# Minibinder variants against a Bosea lysozyme inhibitor

The binder covers a surface of the Bosea lysozyme inhibitor that has three parts. An acidic loop runs from D93 through G95 and D96 to N97. Beside it lies a largely nonpolar patch formed by I115, P117, I120 and F122. A helix carrying E128, Q131, R132 and V135 completes the site and leads into the last residues of the chain, G136 and P137.

Target sequence: MSVRRLSFAIAGALALMLTAPASAQAPNGGGRYLHDMLKQPTYREAWTRMVGKLGPREAWLKADQLSGPGGPSTIVTVGGQTFERVDTCKRHDCGDNRFYALFSPDGSEALGVLIQPGNIRFFGQPSEAQQRALVGP

The starting design is a helical minibinder of 91 residues: DETLAVLEELESLRGRITRTHVAASIWLLEQIAKKDPEFAKEAKKAKKMLKKAGSKAEELDAVMEVLIKAFSKVIEKYETPEQRAALLIRN

Co-folded model of the target and the binder:
């Protein structure tokens, strides 16, 4: 027990404190998926503030209910500010329910757009330039 | 150059277009129409057609063709990427 505990304590403590997820997350390089980004508390909190109170039609946007596919994120620049752009959709209904998000580089702020036939709704009060970056391409 | 990118994507998605892609394209045409009202009637027409369209590919293709023609006219009228970008900058 003590020999095993000593080995784990030395390697584990150093690795956790020095190799925290910043290198694994490459936040300014893009190429990561929304579900992985939302494992980080800062990103999850920003997402939750962005979507706010959701009605039944949008409940699938709750961070713990996202289950649709999306692509790897990309880095975009809007008005001199960089963002990480990522998408998702409603599982089994992606043709009618798509969502794009922009995250600030540190993940503390999020902007979004829900695209449905006849319903385009922006979240987080994006500027017109940010709206175009959200809607795409 | 959002205008050209939308036109290229609409053409590449013939037969595979989704209702959300059509809705996004109409939204962009509406932004263009705010600056150049010549395109307002086509944006309104496409939006009305989308509301009536179901999930059938032929109904979506009809809306898509209206949009392709409208974006093609934008590109014919505003011949450079810089001119087209100016349509999307707020006054």
């Amino acid at each position: 027990m003590s020999v095993r505990r000593l080995s784990f304590a030395i390697a584990g403590a150093l690795a956790l404190m020095l190799t925290a997820p910043a290198s694994a997350q490459a936040p300014n390089g893009g190429g990561r998926y929304l579900h992985d980004m939302l494992k980080q508390p800062t990103y999850r909190e920003a997402w939750t503030r962005m979507v706010g109170k959701l009605g039944p039609r949008e409940a699938w946007l709750k961070a713990d209910q996202l289950s649709g596919p999306g692509g790897p994120s990309t880095i975009v620049t809007v008005g001199g500010q960089t963002f990480e752009r990522v998408d998702t959709c409603k599982r089994h209904d992606c043709g009618d329910n798509r969502f794009y998000a922009l995250f600030s580089p540190d993940g503390s702020e999020a902007l979004g757009v829900l695209i449905q036939p006849g319903n385009i709704r922006f979240f987080g009060q994006p500027s017109e330039a940010q709206q175009r970056a959200l809607v795409g391409p | 150059d959002e205008t050209l990118a939308v036109l290229e994507e609409l053409e590449s998605l013939r037969g595979r277009i989704t209702r959300t892609h059509v809705a996004a394209s109409i939204w962009l045409l509406e932004q263009i129409a705010k600056k150049d009202p010549e395109f307002a009637k086509e944006a309104k027409k496409a939006k009305k057609m989308l509301k009536k369209a179901g999930s059938k590919a032929e109904e979506l293709d009809a809306v898509m063709e209206v949009l392709i023609k409208a974006f093609s006219k934008v590109i014919e009228k505003y011949e450079t990427p810089e001119q087209r970008a100016a349509l999307l900058i707020r006054n």

All structures and binding outcomes here are computed predictions, and none is measured. Each variant is made from, and compared with, the best design so far, called the reference.

## The target helix and chain end

The first variant is L88F/R90P. Binder L88, in helix 5, rests against target R132 and shares a backbone hydrogen bond with it, while R90, in the following loop, has no steady partner. The predicted result is a large gain in affinity, and the variant becomes the reference. F88 still lies against target R132, P90 grazes target E128, and binder V6 and E9 now reach target P137. The larger ring or the stiffer tail may seat the binder better, but their effects cannot be separated.

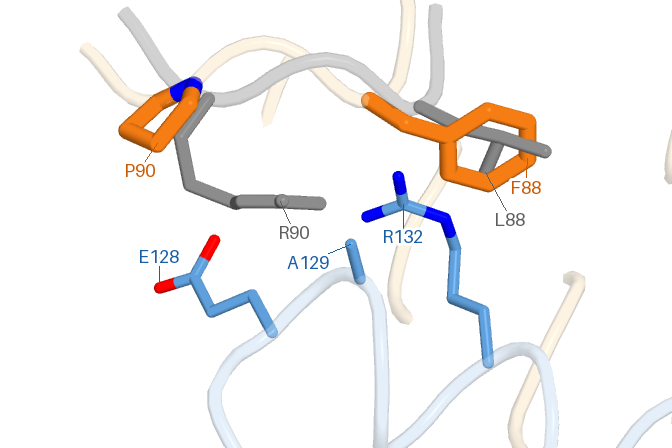
L88F/R90P near target E128, A129 and R132, with old side chains gray, new ones orange and target residues blue. Only one of the repeated predictions is pictured each time, with dashes for its possible hydrogen bonds; the text goes by what most predictions agree on, which may be fewer bonds.

L4E/A86E changes binder residues in helices 1 and 5 that make no lasting contact with the target. It leaves a design predicted to bind about equally well, and the reference stays. Neither glutamate finds a partner, which probably explains the indifference, although binder A23 loses its contact with target P117.

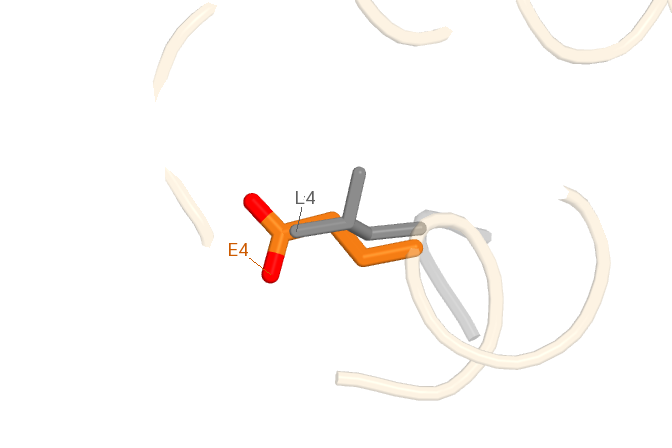
L4E, with no target residue near enough to draw.

In L28V/F88D, the binder's helix 2 leucine that brushes target R132, V135 and G136 changes along with the ring that lies against target R132. The pair is predicted to compromise affinity. D88 forms a salt bridge and a backbone hydrogen bond with target R132 but also sits near target E128. V28 brushes only target V135, and binder A5 leaves target P137. Repulsion between the acids and lost packing may outweigh the new salt bridge.

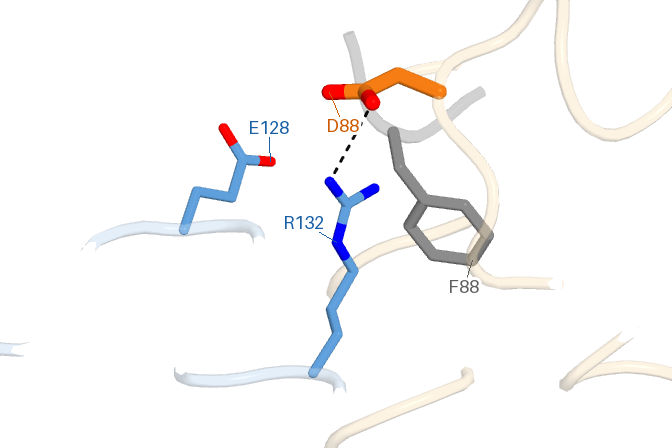
F88D with target E128 and R132.

V6A/E9Q/I75L/P90R alters two binder helix 1 residues resting on target P137, the noncontacting I75 in helix 4, and the proline that grazes target E128. With these edits, modelled binding appears greatly diminished. The binder cannot be placed reliably, so no new contacts can be read. A smaller side chain at position 6 and a looser tail are possible causes.

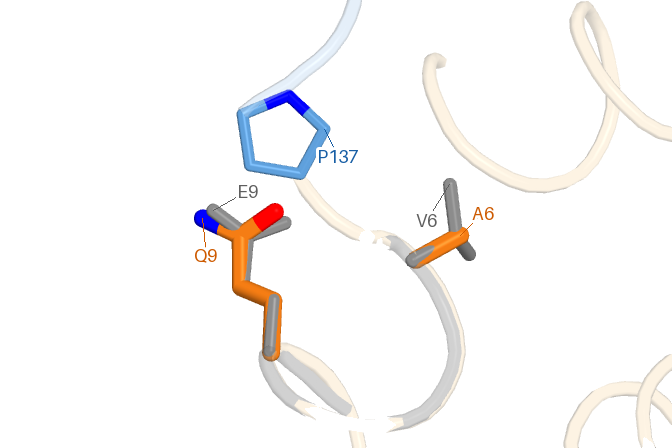
V6A and E9Q near target P137, with the variant laid onto the reference pose.

I17P/F88L changes a noncontacting binder loop residue just before helix 2 and the ring against target R132. If these edits were made, binding would be expected to suffer badly. The binder shifts, neither new residue holds a contact, and binder A5, V6 and E9 all come away from target P137. Proline may distort the entry to helix 2, and leucine may cover the target arginine less well.

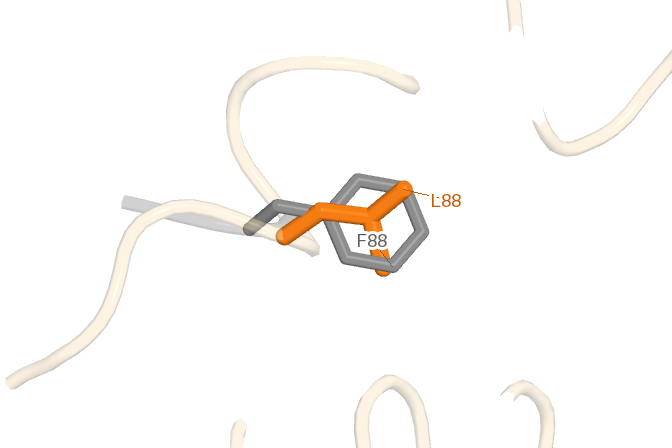
F88L, with the old binder laid onto the new pose and no target residue near enough to draw.

## The binder's body and helix 2 face

V63I/M64L exchanges two nonpolar residues in binder helix 4, neither in steady contact with the target. The prediction is no real difference in affinity, so the reference is kept. The new side chains also stay off the interface, probably why they are tolerated. Binder A5 loses its contact with target P137, and binder T20 a hydrogen bond to target G95, without evident cost.

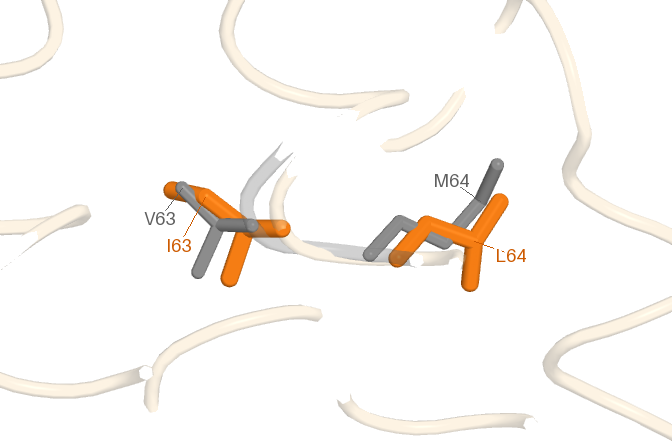
V63I/M64L, with no target residue near enough to draw.

A24L/F88Y enlarges a binder helix 2 alanine that lightly meets target I115, I120 and V135, and adds a hydroxyl to the ring against target R132. This leaves a much weaker binder in the prediction. No dependable binding arrangement emerges. Leucine may be too large for the space beneath helix 2, though this variant alone cannot apportion the loss.

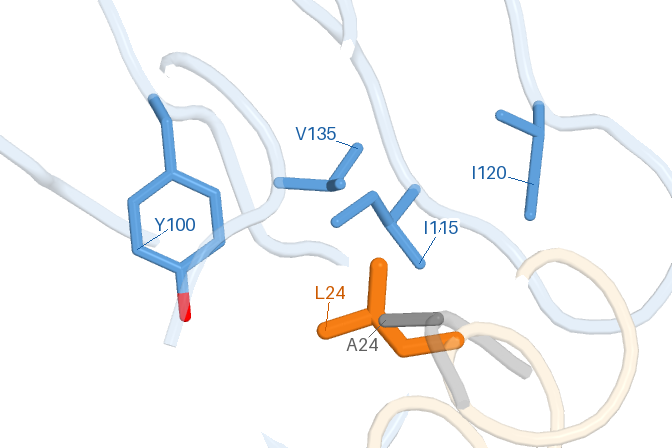
A24L among target Y100, I115, I120 and V135.

T20Q/F88S edits the same ring together with binder T20, which hydrogen-bonds to the backbone of target G95 and nestles against target G95, D96, R98 and I115. The pair severely compromises predicted affinity. The binder's position becomes uncertain. Glutamine is probably too long for a niche that suits threonine, and serine offers target R132 little surface.

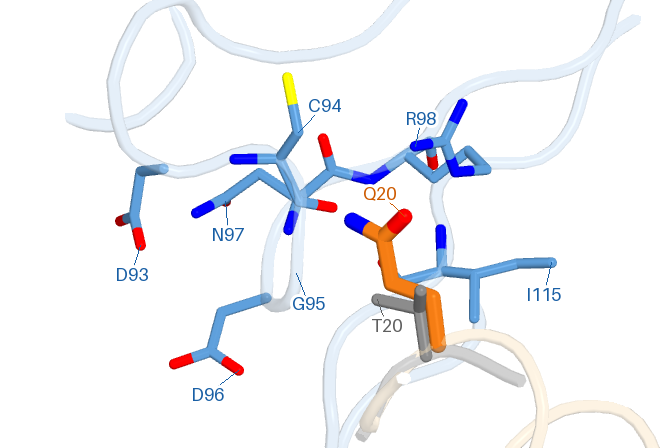
T20Q laid onto the reference pose, beside target D93 to R98 and I115.

R19Q/A24V/W27V/F88W spans the interface. Binder R19 forms a salt bridge with target D96 and leans on target P117, while binder W27 lies across target I120, F122, Q131, R132 and V135. Binder A24 skims the nonpolar patch, and F88 meets target R132. With these edits, computed binding appears sharply reduced. No trustworthy complex results, plausibly because both a charge pair and a broad nonpolar contact are removed.

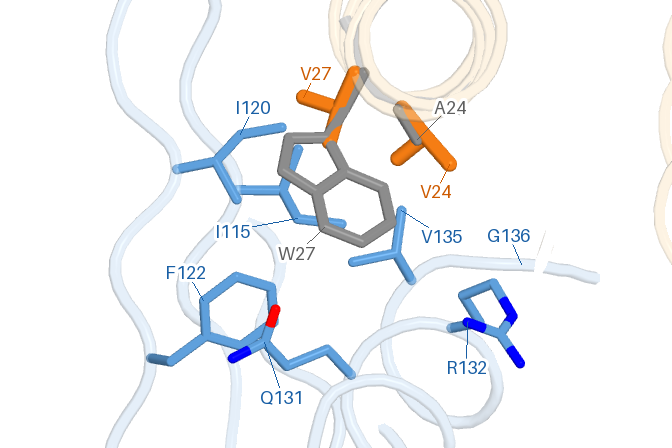
W27V and A24V laid onto the reference pose, near target I115, I120, F122, R132 and V135.

W27S/L28I changes that tryptophan, which bridges the target's strand and helix, and the neighbouring binder leucine that skims target R132, V135 and G136. Binding would be heavily compromised, according to the prediction. The binder has no well-defined placement. The leucine edit is conservative, so the missing indole ring is the likelier cause, although it is not tested alone.

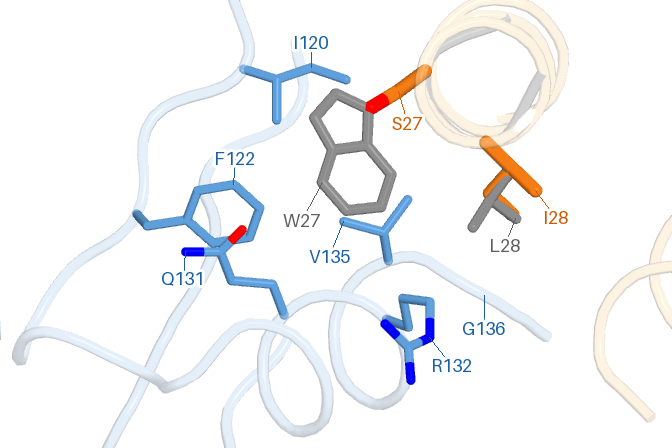
W27S/L28I laid onto the reference pose, near target I120, F122, Q131, R132, V135 and G136.

## The edges of the site

S55K/F88Y changes a binder loop serine that just reaches target D96, along with the ring against target R132. The prediction is a gain in affinity, and this becomes the reference. K55 forms salt bridges with target D93 and D96, while Y88 stays against target R132 and adds a backbone hydrogen bond. A long, positive side chain suits the acidic loop and plausibly contributes. Tyrosine is evidently acceptable at position 88, which points to A24L as the trouble in A24L/F88Y.

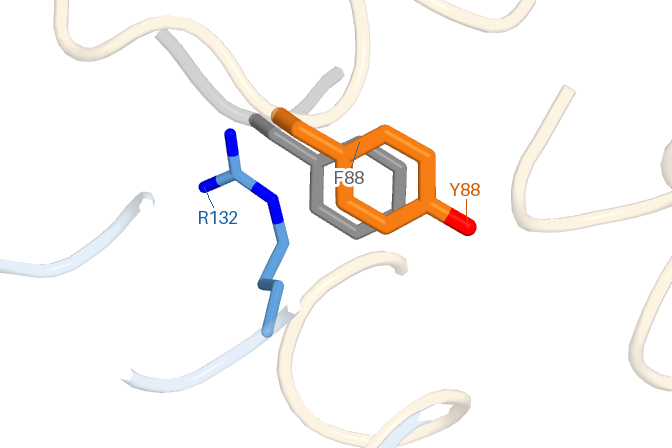
F88Y beside target R132.

Next is E2L/V6T/A53S/Y88F. Binder E2 forms a salt bridge with target R132, which binder Y88 also contacts. Binder V6 rests on target P137, and A53, in a loop, has no partner. The edits leave a binder predicted to be stronger, and all are carried into the new reference. L2 lies against target R132 and G136, and F88 keeps the tyrosine's contacts. T6 only grazes target P137, and binder L28 eases off target V135. Nonpolar cover around the arginine may serve better than a salt bridge, but no edit is isolated.

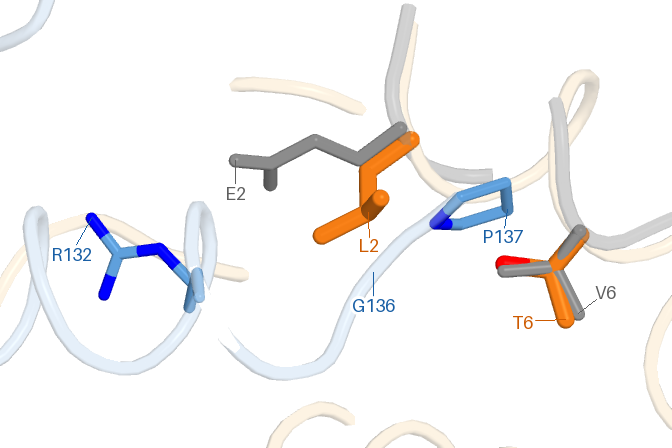
E2L and V6T near target R132, G136 and P137.

E9Q/V63I neutralizes the binder glutamate lying against target P137 and alters a noncontacting valine in helix 4. The pair is predicted to spare affinity, and the reference is unchanged. Q9 keeps the proline contact and I63 stays clear of the target, suggesting that position 9 does not need its charge.

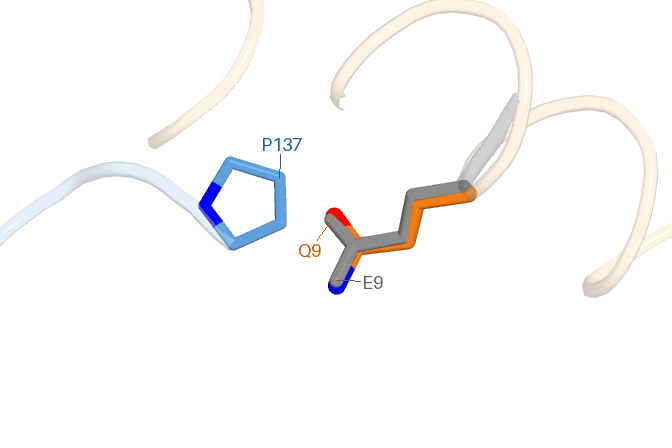
E9Q beside target P137.

## The nonpolar patch, acidic loop and their surroundings

W27Y/I68Y replaces the binder tryptophan spanning target I120, F122, Q131, R132 and V135, plus a helix 4 isoleucine off the interface. In their presence, modelled binding appears much diminished. The complex is too uncertain to show contacts. Tyrosine may not cover the area that tryptophan does, or added bulk at position 68 may disturb the binder's fold.

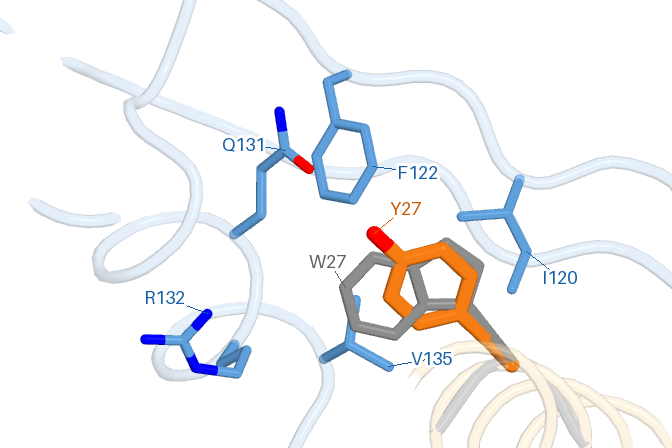
W27Y laid onto the reference pose, near target I120, F122, Q131, R132 and V135.

T20Y/W27M/L50M/K55R edits binder T20 at the target G95 backbone, W27 on the nonpolar patch, L50 of helix 3 against target P117, and K55 at target D93 and D96. If these edits were made, binding would be expected to fall steeply. The binder cannot be positioned with confidence. Crowding by Y20 and loss of the tryptophan ring seem likelier causes than the two milder exchanges.

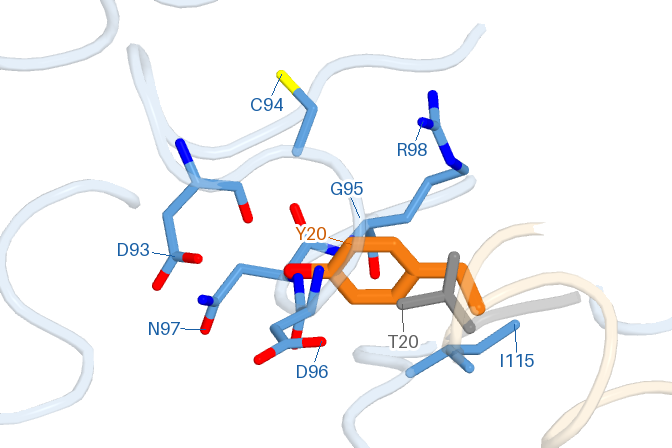
T20Y laid onto the reference pose, beside target D93 to R98 and I115.

R19L/K55I puts nonpolar side chains in place of two binder residues that form salt bridges with target D96. R19 also meets target P117, and K55 also pairs with target D93. The prediction is a large loss in affinity. No reliable placement remains, probably because the acidic loop is left without these positive partners.

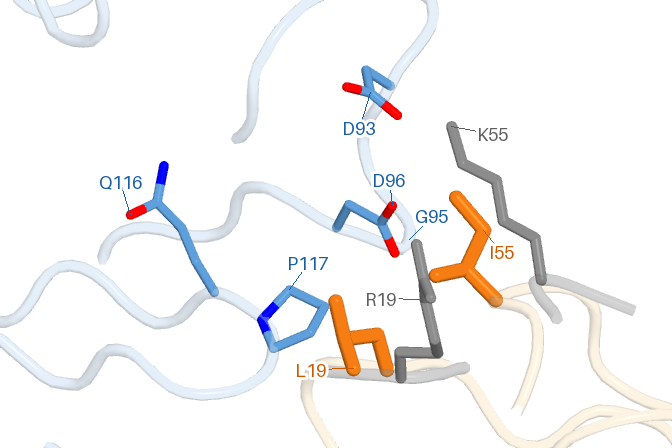
R19L/K55I laid onto the reference pose, near target D93, G95, D96, Q116 and P117.

W27L/L28H changes the binder tryptophan between the target's strand and helix, and the leucine that lightly meets target V135, G136 and P137. It leaves a far weaker binder in the model. New contacts cannot be assigned. Leucine keeps position 27 nonpolar, so size and flatness may matter there, though a polar histidine next door could also hurt.

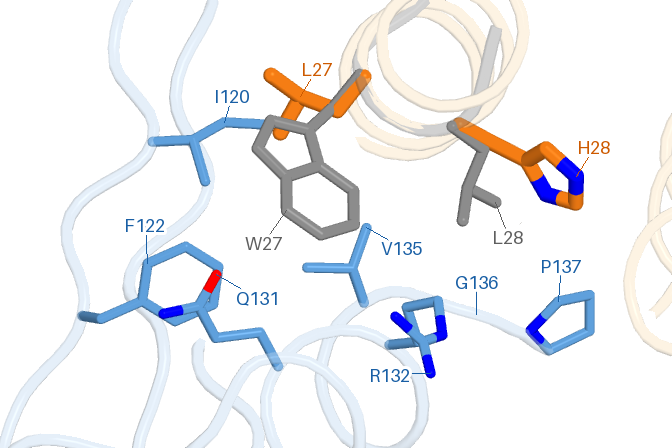
W27L/L28H laid onto the reference pose, near target I120, F122, R132, V135 and P137.

A5M/P90Y enlarges binder A5, which sits against target P137, and binder P90, which grazes target E128. The pair is predicted to compromise affinity greatly. M5 keeps its contact and Y90 rests more fully on target E128, so the contacts do not explain the loss.

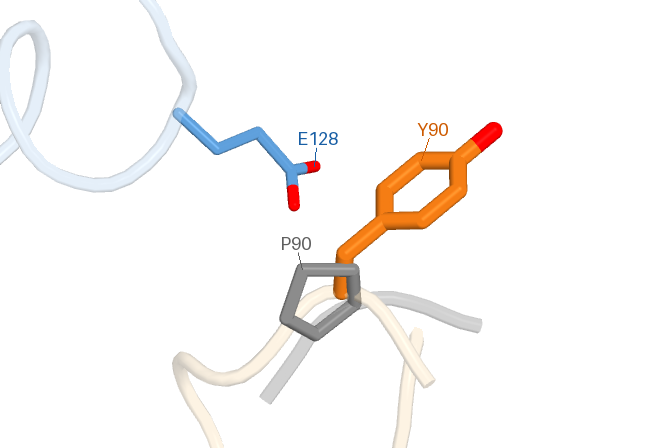
P90Y beside target E128.

A5S/T18K/R19F/A23L changes binder A5 at target P137, the loop residue T18 at target G95, R19 at target D96 and P117, and A23, which skims target I115, Q116, P117 and I120. With these edits, predicted binding appears far weaker. The model settles on no dependable arrangement. Phenylalanine cannot form the salt bridge, and leucine may crowd the patch, but the individual effects are unknown.

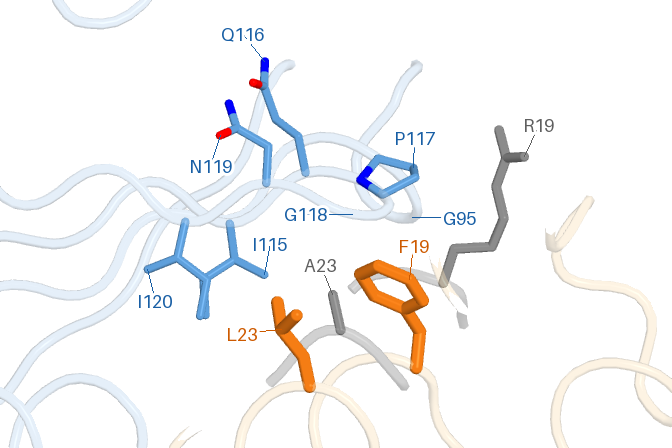
A23L and R19F near target G95, I115, Q116, P117 and I120.

## The whole interface

The best design overall is the reference produced by E2L/V6T/A53S/Y88F. It differs from the start by E2L/V6T/A53S/S55K/L88F/R90P, is predicted to bind far better, and has a confidently modelled interface.

Its sequence: DLTLATLEELESLRGRITRTHVAASIWLLEQIAKKDPEFAKEAKKAKKMLKKSGKKAEELDAVMEVLIKAFSKVIEKYETPEQRAALFIPN

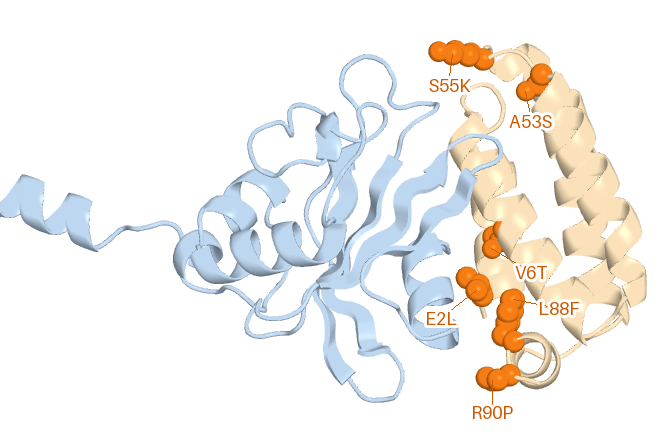
The whole final complex, with the target pale blue, the binder pale orange and side chains that differ from the start as orange spheres.

The predictions favor a binder whose helix 2 carries the centre of the interface. That means tryptophan at position 27 across target I120, F122 and the adjoining helix, threonine at 20 against the target G95 backbone, and arginine at 19 paired with target D96. Lysine at binder position 55 adds positive charge facing target D93 and D96, while binder T18 and L50 lean on target G95 and P117, respectively.

At the other edge, the predictions favor nonpolar cover for target R132, with leucine at binder position 2 and phenylalanine or tyrosine at 88. The best design also keeps alanine at 5 against target P137 and proline at 90. Glutamate and glutamine serve about equally at binder position 9, and the edits tried at 4, 63, 64 and 86 make little predicted difference.

They disfavor smaller replacements for binder W27, bulkier side chains at 20, 23 or 24, loss of the positive charges facing the acidic loop, and an acid at 88 near target E128. Every variant combines edits, so these preferences are inferences, best supported where the pattern repeats, as it does at positions 19, 20 and 27.